The target is an XRE-family helix-turn-helix transcriptional regulator from Amycolatopsis: MHEATPELGAALRAARKNAHWGVRELARRVGVHPAVISSWELGHRTPKPLDVAGILGALGVVGEQRQWILRMALTADLDRSLPGG

The starting antibody Fv, numbered sequentially along each chain: VH: EVQLQESGPSLVKPSQTLSLTCSVTGDSITNFPWSWIRKFPGNKLEYMGYIDLSGSTYYHPSLKSRISITRDTSKNQYYLQLNSVTTEDTATYYCARADVYYWGQGTSVTVSS VL: DIVLTQSPATLSVTPGDSVSLSCRASQSVFDLLHWYQQKSHESPRLLIKYDPSSESGIPSRFSGSGSGTDFTLSINSVETEDFGMYFCQQSRRRLLTFGGGTKLEIK

Structure prediction before any mutation:
């Protein structure tokens, strides 16, 4: 198993917790159901790069930390698009 | 500017635990994942693992039973423990930001009786 | 696991020569391939991040090319300060891997 989705989810959860936001608060700000945020953070679903950019913007994540997480999101998105192996 | 500095012993006996400290300045260690890398004699580099923003870890599969990476956010430090060392663990150990952009100076560790 | 194979292992040149260093990945890494220089008793120095993009402050004589599995670091008109080890590194997987290195030495 070499998907990047669980790592991306953990990074998003860490960023939210570092900003002292609850799941419901973030969900309301970005316009999604709280279960969607939880699903992304737990690695059950892979958010699209634009979803990740929106979350990072809401949380005030900037600079090299932002670029690191966005690159992770792009890698996860590219991995999903690969043929079966 | 982010700076990293390794500290710890330069000589460890076989079967003992290697313990190293990385001191980070210029950024909080809660803002990025942080890693340990080693360079063996003969110039082979091995990414040993990292500790992420939440304190969760990822380890190289060959080291999983022996390695521990931890952190102390109040000191802005993170740590490597490698248990049950052998002469094959002789290497220069680097701390580095997990994207390997910023590196420490490296610390040479010899495992010898 | 993504294996990176660098060639040649050693490259002996005279200052002023132009050289190419090869890195081949065992599977595609897209543009997630990076190049480092390491001189004796120093830490690795990032030259190229996300091939072919050079880092700020890196002399223009260094350039990267390639994508997918085949990558090249080119050094036009080697200078005396360029001698040392060169490593490629991939970041497609969280288990980051490095090539075995190419030693650039004076002839």
């Amino acid at each position: 198993m070499h998907e990047a989705t669980p790592e991306l989810g953990a990074a998003l959860r860490a960023a939210r917790k570092n900003a002292h936001w609850g799941v419901r608060e973030l969900a309301r700000r970005v316009g999604v159901h709280p279960a969607v945020i939880s699903s992304w953070e737990l690695g059950h679903r892979t958010p699209k790069p634009l979803d990740v950019a929106g979350i990072l913007g809401a949380l005030g994540v900037v600079g090299e930390q932002r670029q690191w997480i966005l690159r992770m999101a792009l890698t996860a998105d590219l991995d999903r698009s690969l043929p079966g192996g | 500017e982010v700076q990293l500095q390794e500290s710890g012993p330069s000589l460890v006996k076989p079967s003992q635990t290697l313990s190293l400290t990385c001191s980070v300045t210029g950024d909080s260690i809660t803002n990025f994942p942080w890693s340990w890398i080693r360079k063996f004699p003969g110039n082979k580099l091995e990414y040993m693992g990292y500790i992420d923003l939440s304190g969760s870890t990822y380890y190289h599969p060959s080291l999983k039973s022996r390695i521990s990476i931890t952190r102390d956010t109040s000191k802005n430090q993170y740590y490597l423990q490698l248990n049950s060392v052998t002469t094959e663990d002789t290497a220069t150990y680097y701390c580095a930001r997990a994207d390997v952009y910023y590196w420490g100076q490296g610390t040479s560790v010899t495992v010898s009786s | 696991d993504i294996v990176l194979t660098q060639s040649p292992a050693t490259l002996s040149v005279t200052p002023g020569d132009s050289v190419s260093l090869s890195c081949r990945a065992s599977q595609s890494v897209f543009d997630l391939l990076h190049w480092y220089q390491q001189k004796s008793h120093e830490s690795p120095r990032l030259l190229i991040k996300y091939d072919p993009s050079s880092e700020s402050g890196i002399p223009s004589r260094f350039s990267g090319s390639g994508s997918g599995t085949d990558f090249t670091l080119s050094i036009n008109s080697v200078e005396t300060e360029d001698f040392g080890m060169y490593f490629c590194q991939q970041s497609r997987r969280r288990l980051l891997t490095f090539g075995g290195g190419t030693k650039l030495e004076i002839k």

All structures and binding outcomes here are computed, and none has been tested experimentally.

## Light 30 and 53

The first variant has arginine in place of light Phe30, which packs on target Leu78 and Leu82, and glutamate in place of light Ser53, which makes no steady contact. When these are introduced, predicted binding improves, and both are carried forward.

Arg30 still packs on Leu78, but also pairs with target Asp79 and hydrogen-bonds to the backbone of Leu78 and Leu82. Glu53 only grazes target Arg71, so the arginine is the likelier contributor.

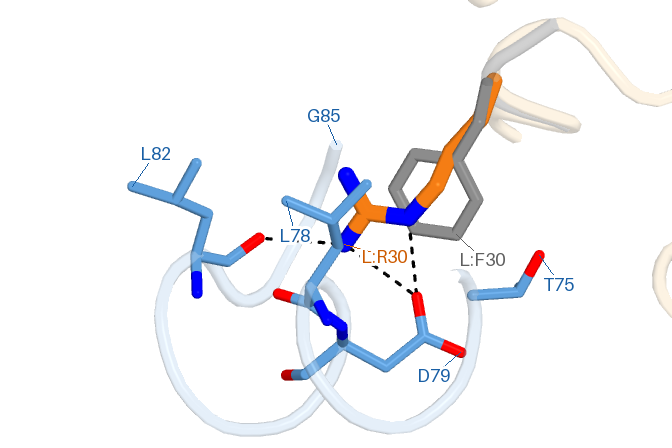
Arginine (orange) in place of light Phe30 (gray, overlaid), with target Leu78, Asp79 and Leu82 in blue. These views use one predicted model apiece and draw its polar contacts as dashes; a bond that most other predictions lack is treated as absent in the text.

## Heavy 53, light 30

Serine goes in place of both heavy Leu53, which lies against target Ala14 and Asn18, and the new light Arg30. What follows is a large predicted impairment.

No reliable pose emerges. Serine is presumably too short to replace either set of contacts.

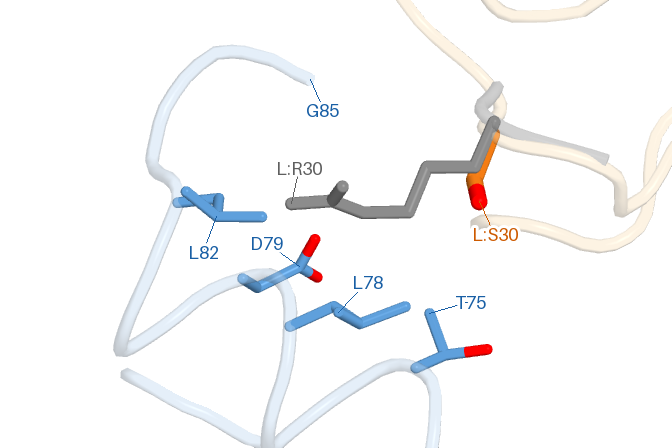
Serine in place of light Arg30, overlaid on the earlier pose near target Leu78 and Asp79.

## Heavy 97, light 31

Here lysine stands in place of heavy Arg97 and tyrosine in place of light Asp31, residues salt-bridged to target Glu64 and Arg71 respectively. Predicted affinity is diminished relative to the best design so far.

Lysine keeps its bridge, whereas tyrosine merely brushes target Leu74, Thr75 and Leu78. The lost Arg71 pairing may be the cost, along with heavy Asp27 now sitting near the like-charged Glu64.

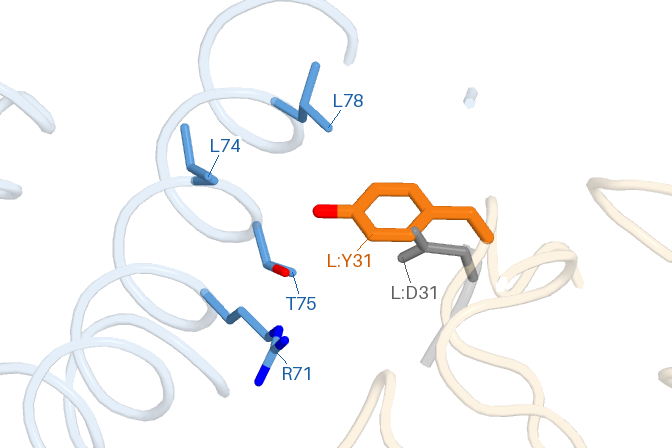
Tyrosine in place of light Asp31, with target Arg71, Leu74, Thr75 and Leu78.

## Heavy 54, light 93

Consider arginine in place of heavy Ser54, which rests on target Ala14 and Lys17, with asparagine in place of light Arg93, marginally touching target Glu7 and Asp79. The pair greatly worsens predicted binding.

The model cannot place this binder confidently. A bulky cation beside Lys17 could be unwelcome, as could losing a positive charge near the acids.

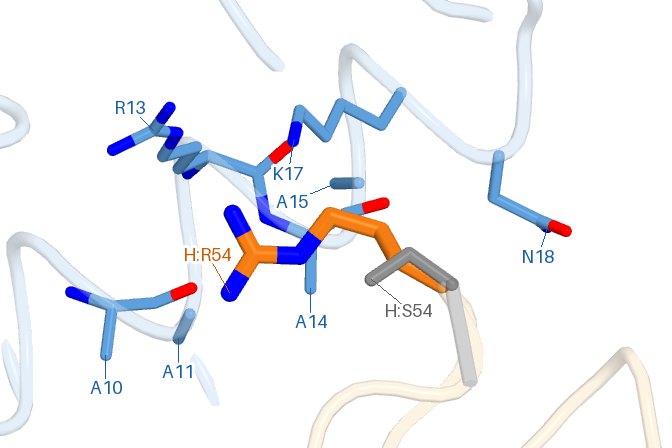
Arginine in place of heavy Ser54, overlaid on the earlier pose near target Ala14 and Lys17.

## Heavy 97, light 50

With valine in place of heavy Arg97, the partner of target Glu64, and glutamine in place of light Tyr50, which packs on target Arg71, the modelled hold loosens sharply.

Again there is no dependable pose. Losing a salt bridge and an aromatic face together is probably too much.

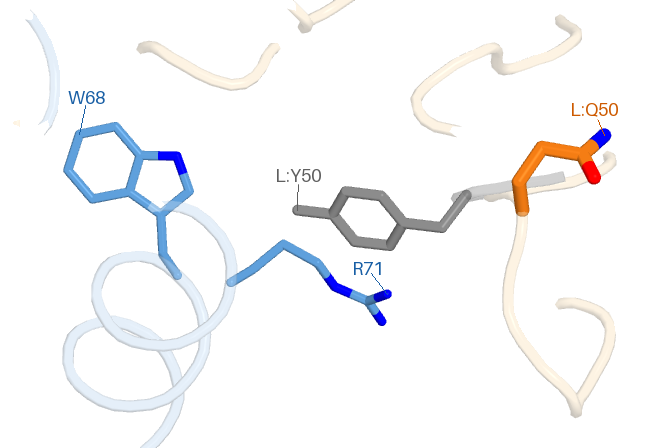
Glutamine in place of light Tyr50, overlaid on the earlier pose near target Trp68 and Arg71.

## Heavy 52, 99 and 101

This variant puts asparagine in place of heavy Asp52, against target Ala14; proline in place of heavy Asp99, grazing target Trp68; and glycine in place of heavy Tyr101, which has no stable contact. The predicted association seems to improve greatly, and all three stay.

Asn52 hydrogen-bonds to target Glu7, Pro99 packs on Trp68, and Gly101 makes no lasting contact. Heavy Asn31 takes over from heavy Thr30 in bonding to target Asn18. Shedding two carboxylates plausibly suits a surface of acids and an indole ring, though the credit cannot be divided.

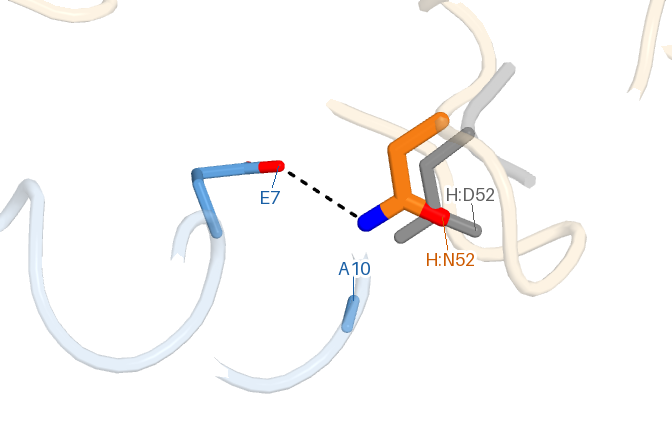
Asparagine in place of heavy Asp52 (overlaid), with target Glu7 and Ala10.

## Heavy 53, light 53

Heavy Leu53 now packs on target Ala11, Ala14 and Trp68, and light Glu53 bridges to target Arg71. When phenylalanine goes in place of the leucine and aspartate in place of the glutamate, predicted binding declines.

The ring lies along target Ala10, Ala11 and Ala14 but leaves Trp68. Aspartate, one methylene shorter, apparently cannot reach Arg71.

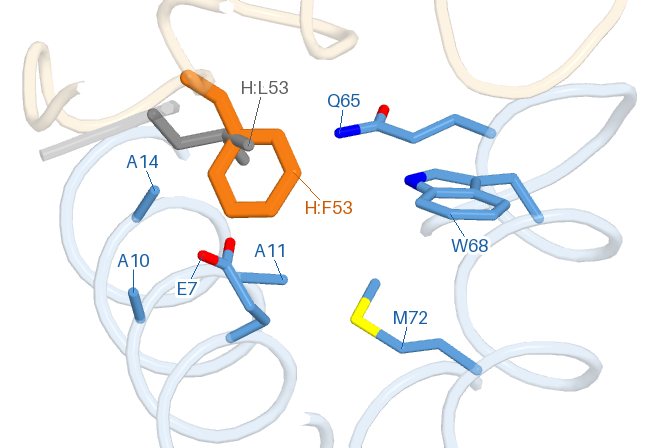
Phenylalanine in place of heavy Leu53, with target Ala10, Ala11, Ala14 and Trp68.

## Heavy 97 and light 50 revisited

The binder receives glycine in place of heavy Arg97 and isoleucine in place of light Tyr50, the partners of target Glu64 and Arg71. The predicted result is severe impairment.

The pose is unresolved, as with valine and glutamine. An aliphatic side chain at light 50 does not seem to rescue a design lacking the Glu64 bridge.

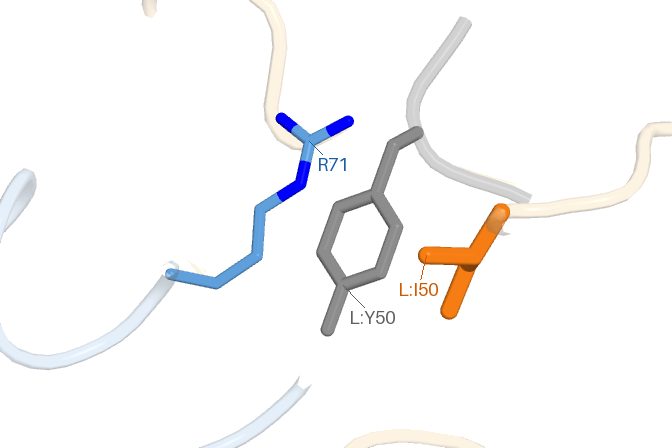
Isoleucine in place of light Tyr50, overlaid on the earlier pose near target Arg71.

## Heavy 52, light 50

Next comes valine in place of heavy Asn52, bonded to target Glu7, and glutamate in place of light Tyr50, resting on target Arg71. Computed affinity is much diminished.

Glu50 does form a salt bridge with Arg71. But valine can only pack against Glu7, and heavy Tyr50 loses its hydrogen bond there too. The new ion pair apparently cannot make up for those bonds and the missing ring.

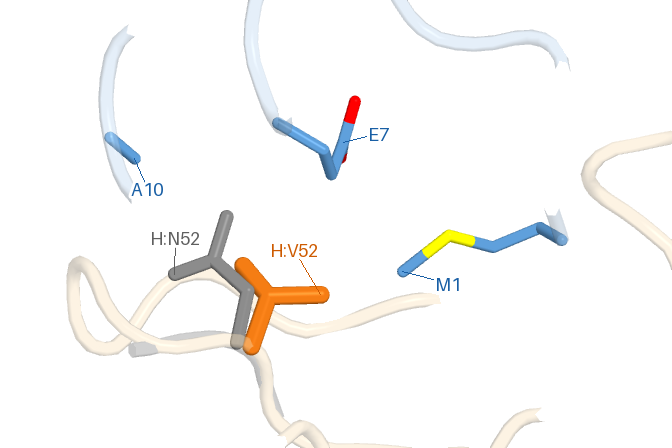
Valine in place of heavy Asn52, with target Glu7 and Ala10.

## Heavy 31, light 32

Take tryptophan in place of heavy Asn31, which bonds to target Asn18 and Gln65, with isoleucine in place of light Leu32, just touching target Thr75. This tends to leave predicted binding alone, and neither is kept.

Tryptophan retains the backbone bond and packing at Gln65 but gives up Asn18. Isoleucine sits more fully on Thr75, perhaps offsetting that loss and other polar contacts that lapse.

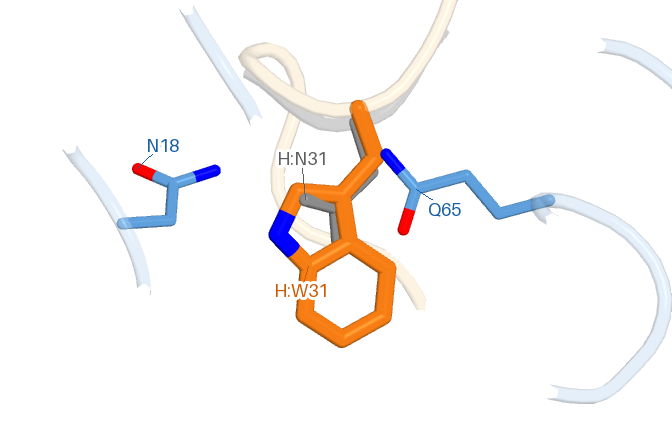
Tryptophan in place of heavy Asn31, with target Asn18 and Gln65.

## Light 28, 30 and 92

Light Ser28, Arg30 and Arg92 all hydrogen-bond to the backbone of the target's C-terminal tail, and both arginines bridge to target Asp79. With alanine in place of the serine and lysine in place of each arginine, the modelled hold loosens.

Alanine loses contact, and the lysines scarcely reach Asp79. Charge alone seems insufficient: a guanidinium can donate hydrogen bonds to a carboxylate and backbone carbonyls over a wider span than lysine can.

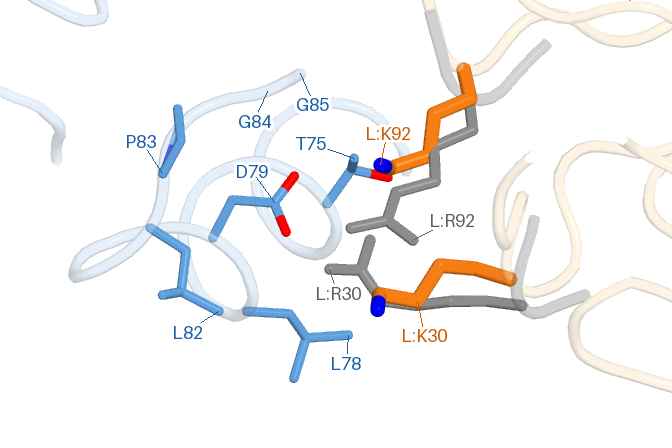
Lysine in place of light Arg30 and Arg92, with target Asp79 and Leu82 through Gly85.

## Heavy 102, light 30

With leucine in place of heavy Tyr102, hydrogen-bonded to target Glu64, and phenylalanine back in place of light Arg30, which grips target Asp79 and the tail, the predicted association seems to deteriorate badly.

Leucine makes no steady contact. Phenylalanine packs on target Thr75, Leu78 and Leu82 but offers no polar bonds, a likely cost, even though light Lys49 picks up Glu64.

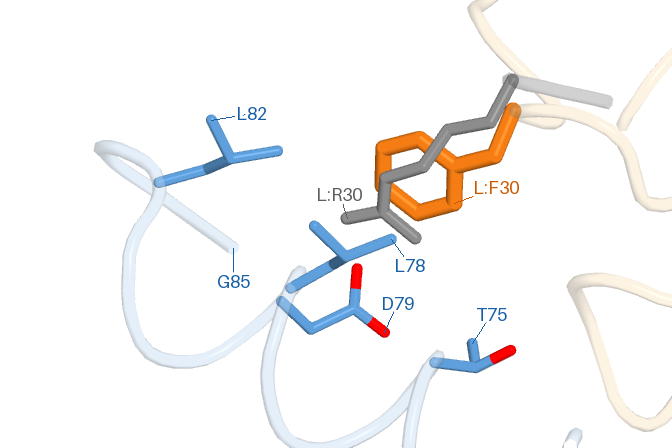
Phenylalanine in place of light Arg30, with target Thr75, Leu78, Asp79 and Leu82.

## Heavy 97, light 30

When serine goes in place of heavy Arg97 and tyrosine in place of light Arg30, the partners of target Glu64 and Asp79, predicted binding declines steeply.

Serine loses touch with the target. Tyrosine packs on both target leucines and hydrogen-bonds to Asp79, but a neutral hydroxyl is probably a poor substitute for the salt bridge and backbone bonds.

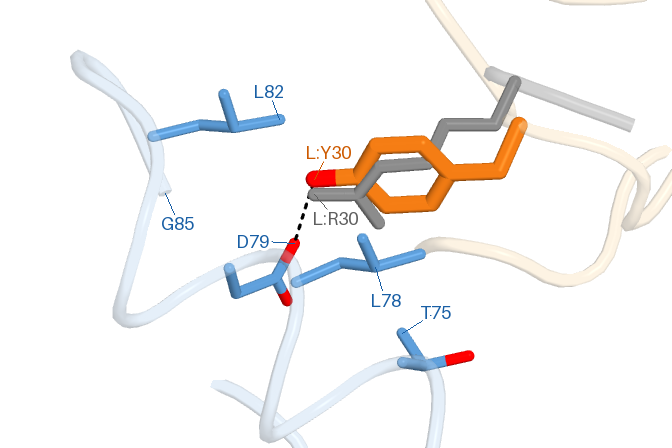
Tyrosine in place of light Arg30, with target Leu78, Asp79 and Leu82.

## Heavy 54 and 99

Threonine goes in place of heavy Ser54, which skims target Ala10, and arginine in place of heavy Pro99, which packs on target Trp68. A large predicted impairment follows.

Threonine behaves much like serine. Arg99 bridges to target Glu7, but the Trp68 packing goes and heavy Tyr50 loses Glu7. The arginine may simply displace better contacts.

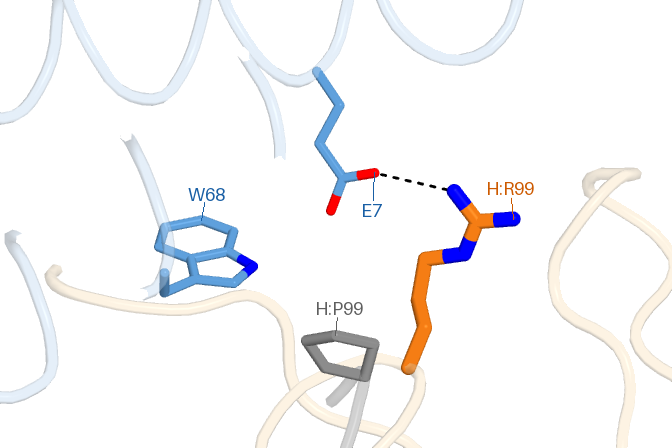
Arginine in place of heavy Pro99, with target Glu7 and Trp68.

## Heavy 32, light 32

This variant has methionine in place of heavy Phe32, which covers target Glu64, Gln65 and Trp68, and tyrosine in place of light Leu32, at the edge of target Thr75. Predicted affinity falls far below the best design so far.

Methionine keeps Gln65 and Trp68 but leaves Glu64. Tyrosine bonds to Thr75 and the backbone of target Arg71, yet light Arg92 and Arg93 lose bonds to target Pro83 and Asp79. Either replacement could be unsettling its neighbours.

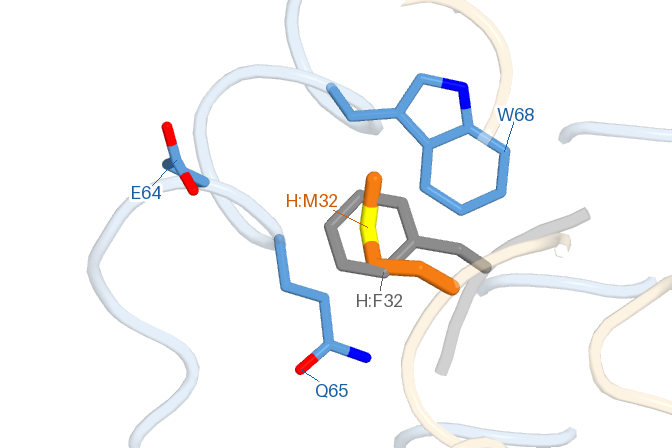
Methionine in place of heavy Phe32, with target Glu64, Gln65 and Trp68.

## Heavy 53 and 56

Consider proline in place of heavy Leu53, on target Ala11, Ala14 and Trp68, with glycine in place of heavy Ser56, which has no steady partner. Together they improve predicted binding, and both are kept.

Proline retains Ala11 and Trp68. Heavy Asn52 and Ser54 now pack on target Ala10, with Ser54 bonding to its backbone, although heavy Tyr102 loses its bond to target Glu64. Proline and glycine may let CDR-H2 settle closer to the helix.

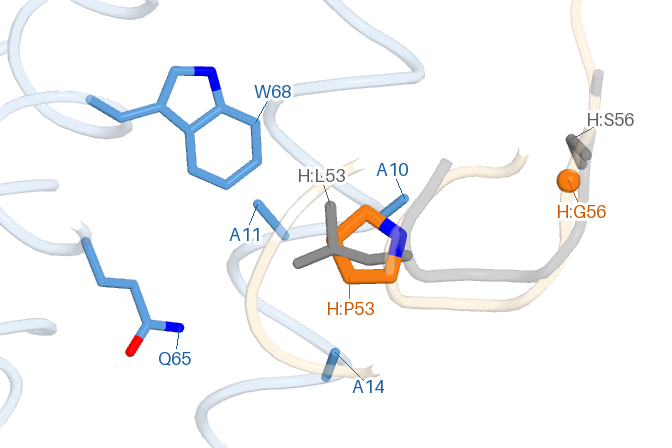
Proline in place of heavy Leu53 and glycine in place of heavy Ser56, with target Ala10, Ala11 and Trp68.

## What the target asks for

That variant is the best overall, predicted to bind far better than the start. It carries heavy Asn52, Pro53, Gly56, Pro99 and Gly101, and light Arg30 and Glu53.

Its sequence: VH: EVQLQESGPSLVKPSQTLSLTCSVTGDSITNFPWSWIRKFPGNKLEYMGYINPSGGTYYHPSLKSRISITRDTSKNQYYLQLNSVTTEDTATYYCARAPVGYWGQGTSVTVSS VL: DIVLTQSPATLSVTPGDSVSLSCRASQSVRDLLHWYQQKSHESPRLLIKYDPESESGIPSRFSGSGSGTDFTLSINSVETEDFGMYFCQQSRRRLLTFGGGTKLEIK

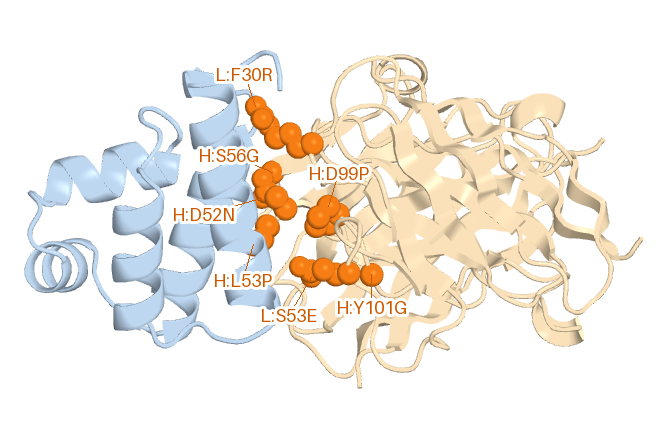
The final complex, target pale blue and binder pale orange, with changed side chains as orange spheres.

The predictions favor arginines at light 30 and 92 for target Asp79 and the tail backbone, and a cation at heavy 97 for target Glu64. Target Arg71 is best met by light Asp31, Glu53 and the ring of light Tyr50. Target Trp68 suits nonpolar packing from heavy Phe32, Pro33, Pro53 and Pro99, while target Glu7 suits hydrogen bonds from heavy Tyr50 and Asn52.

They disfavor lysine or aromatics at light 30, uncharged residues at heavy 97, shortening light Glu53, and new salt bridges that cost existing packing. Since replacements always came in groups, these preferences for single positions remain inferences.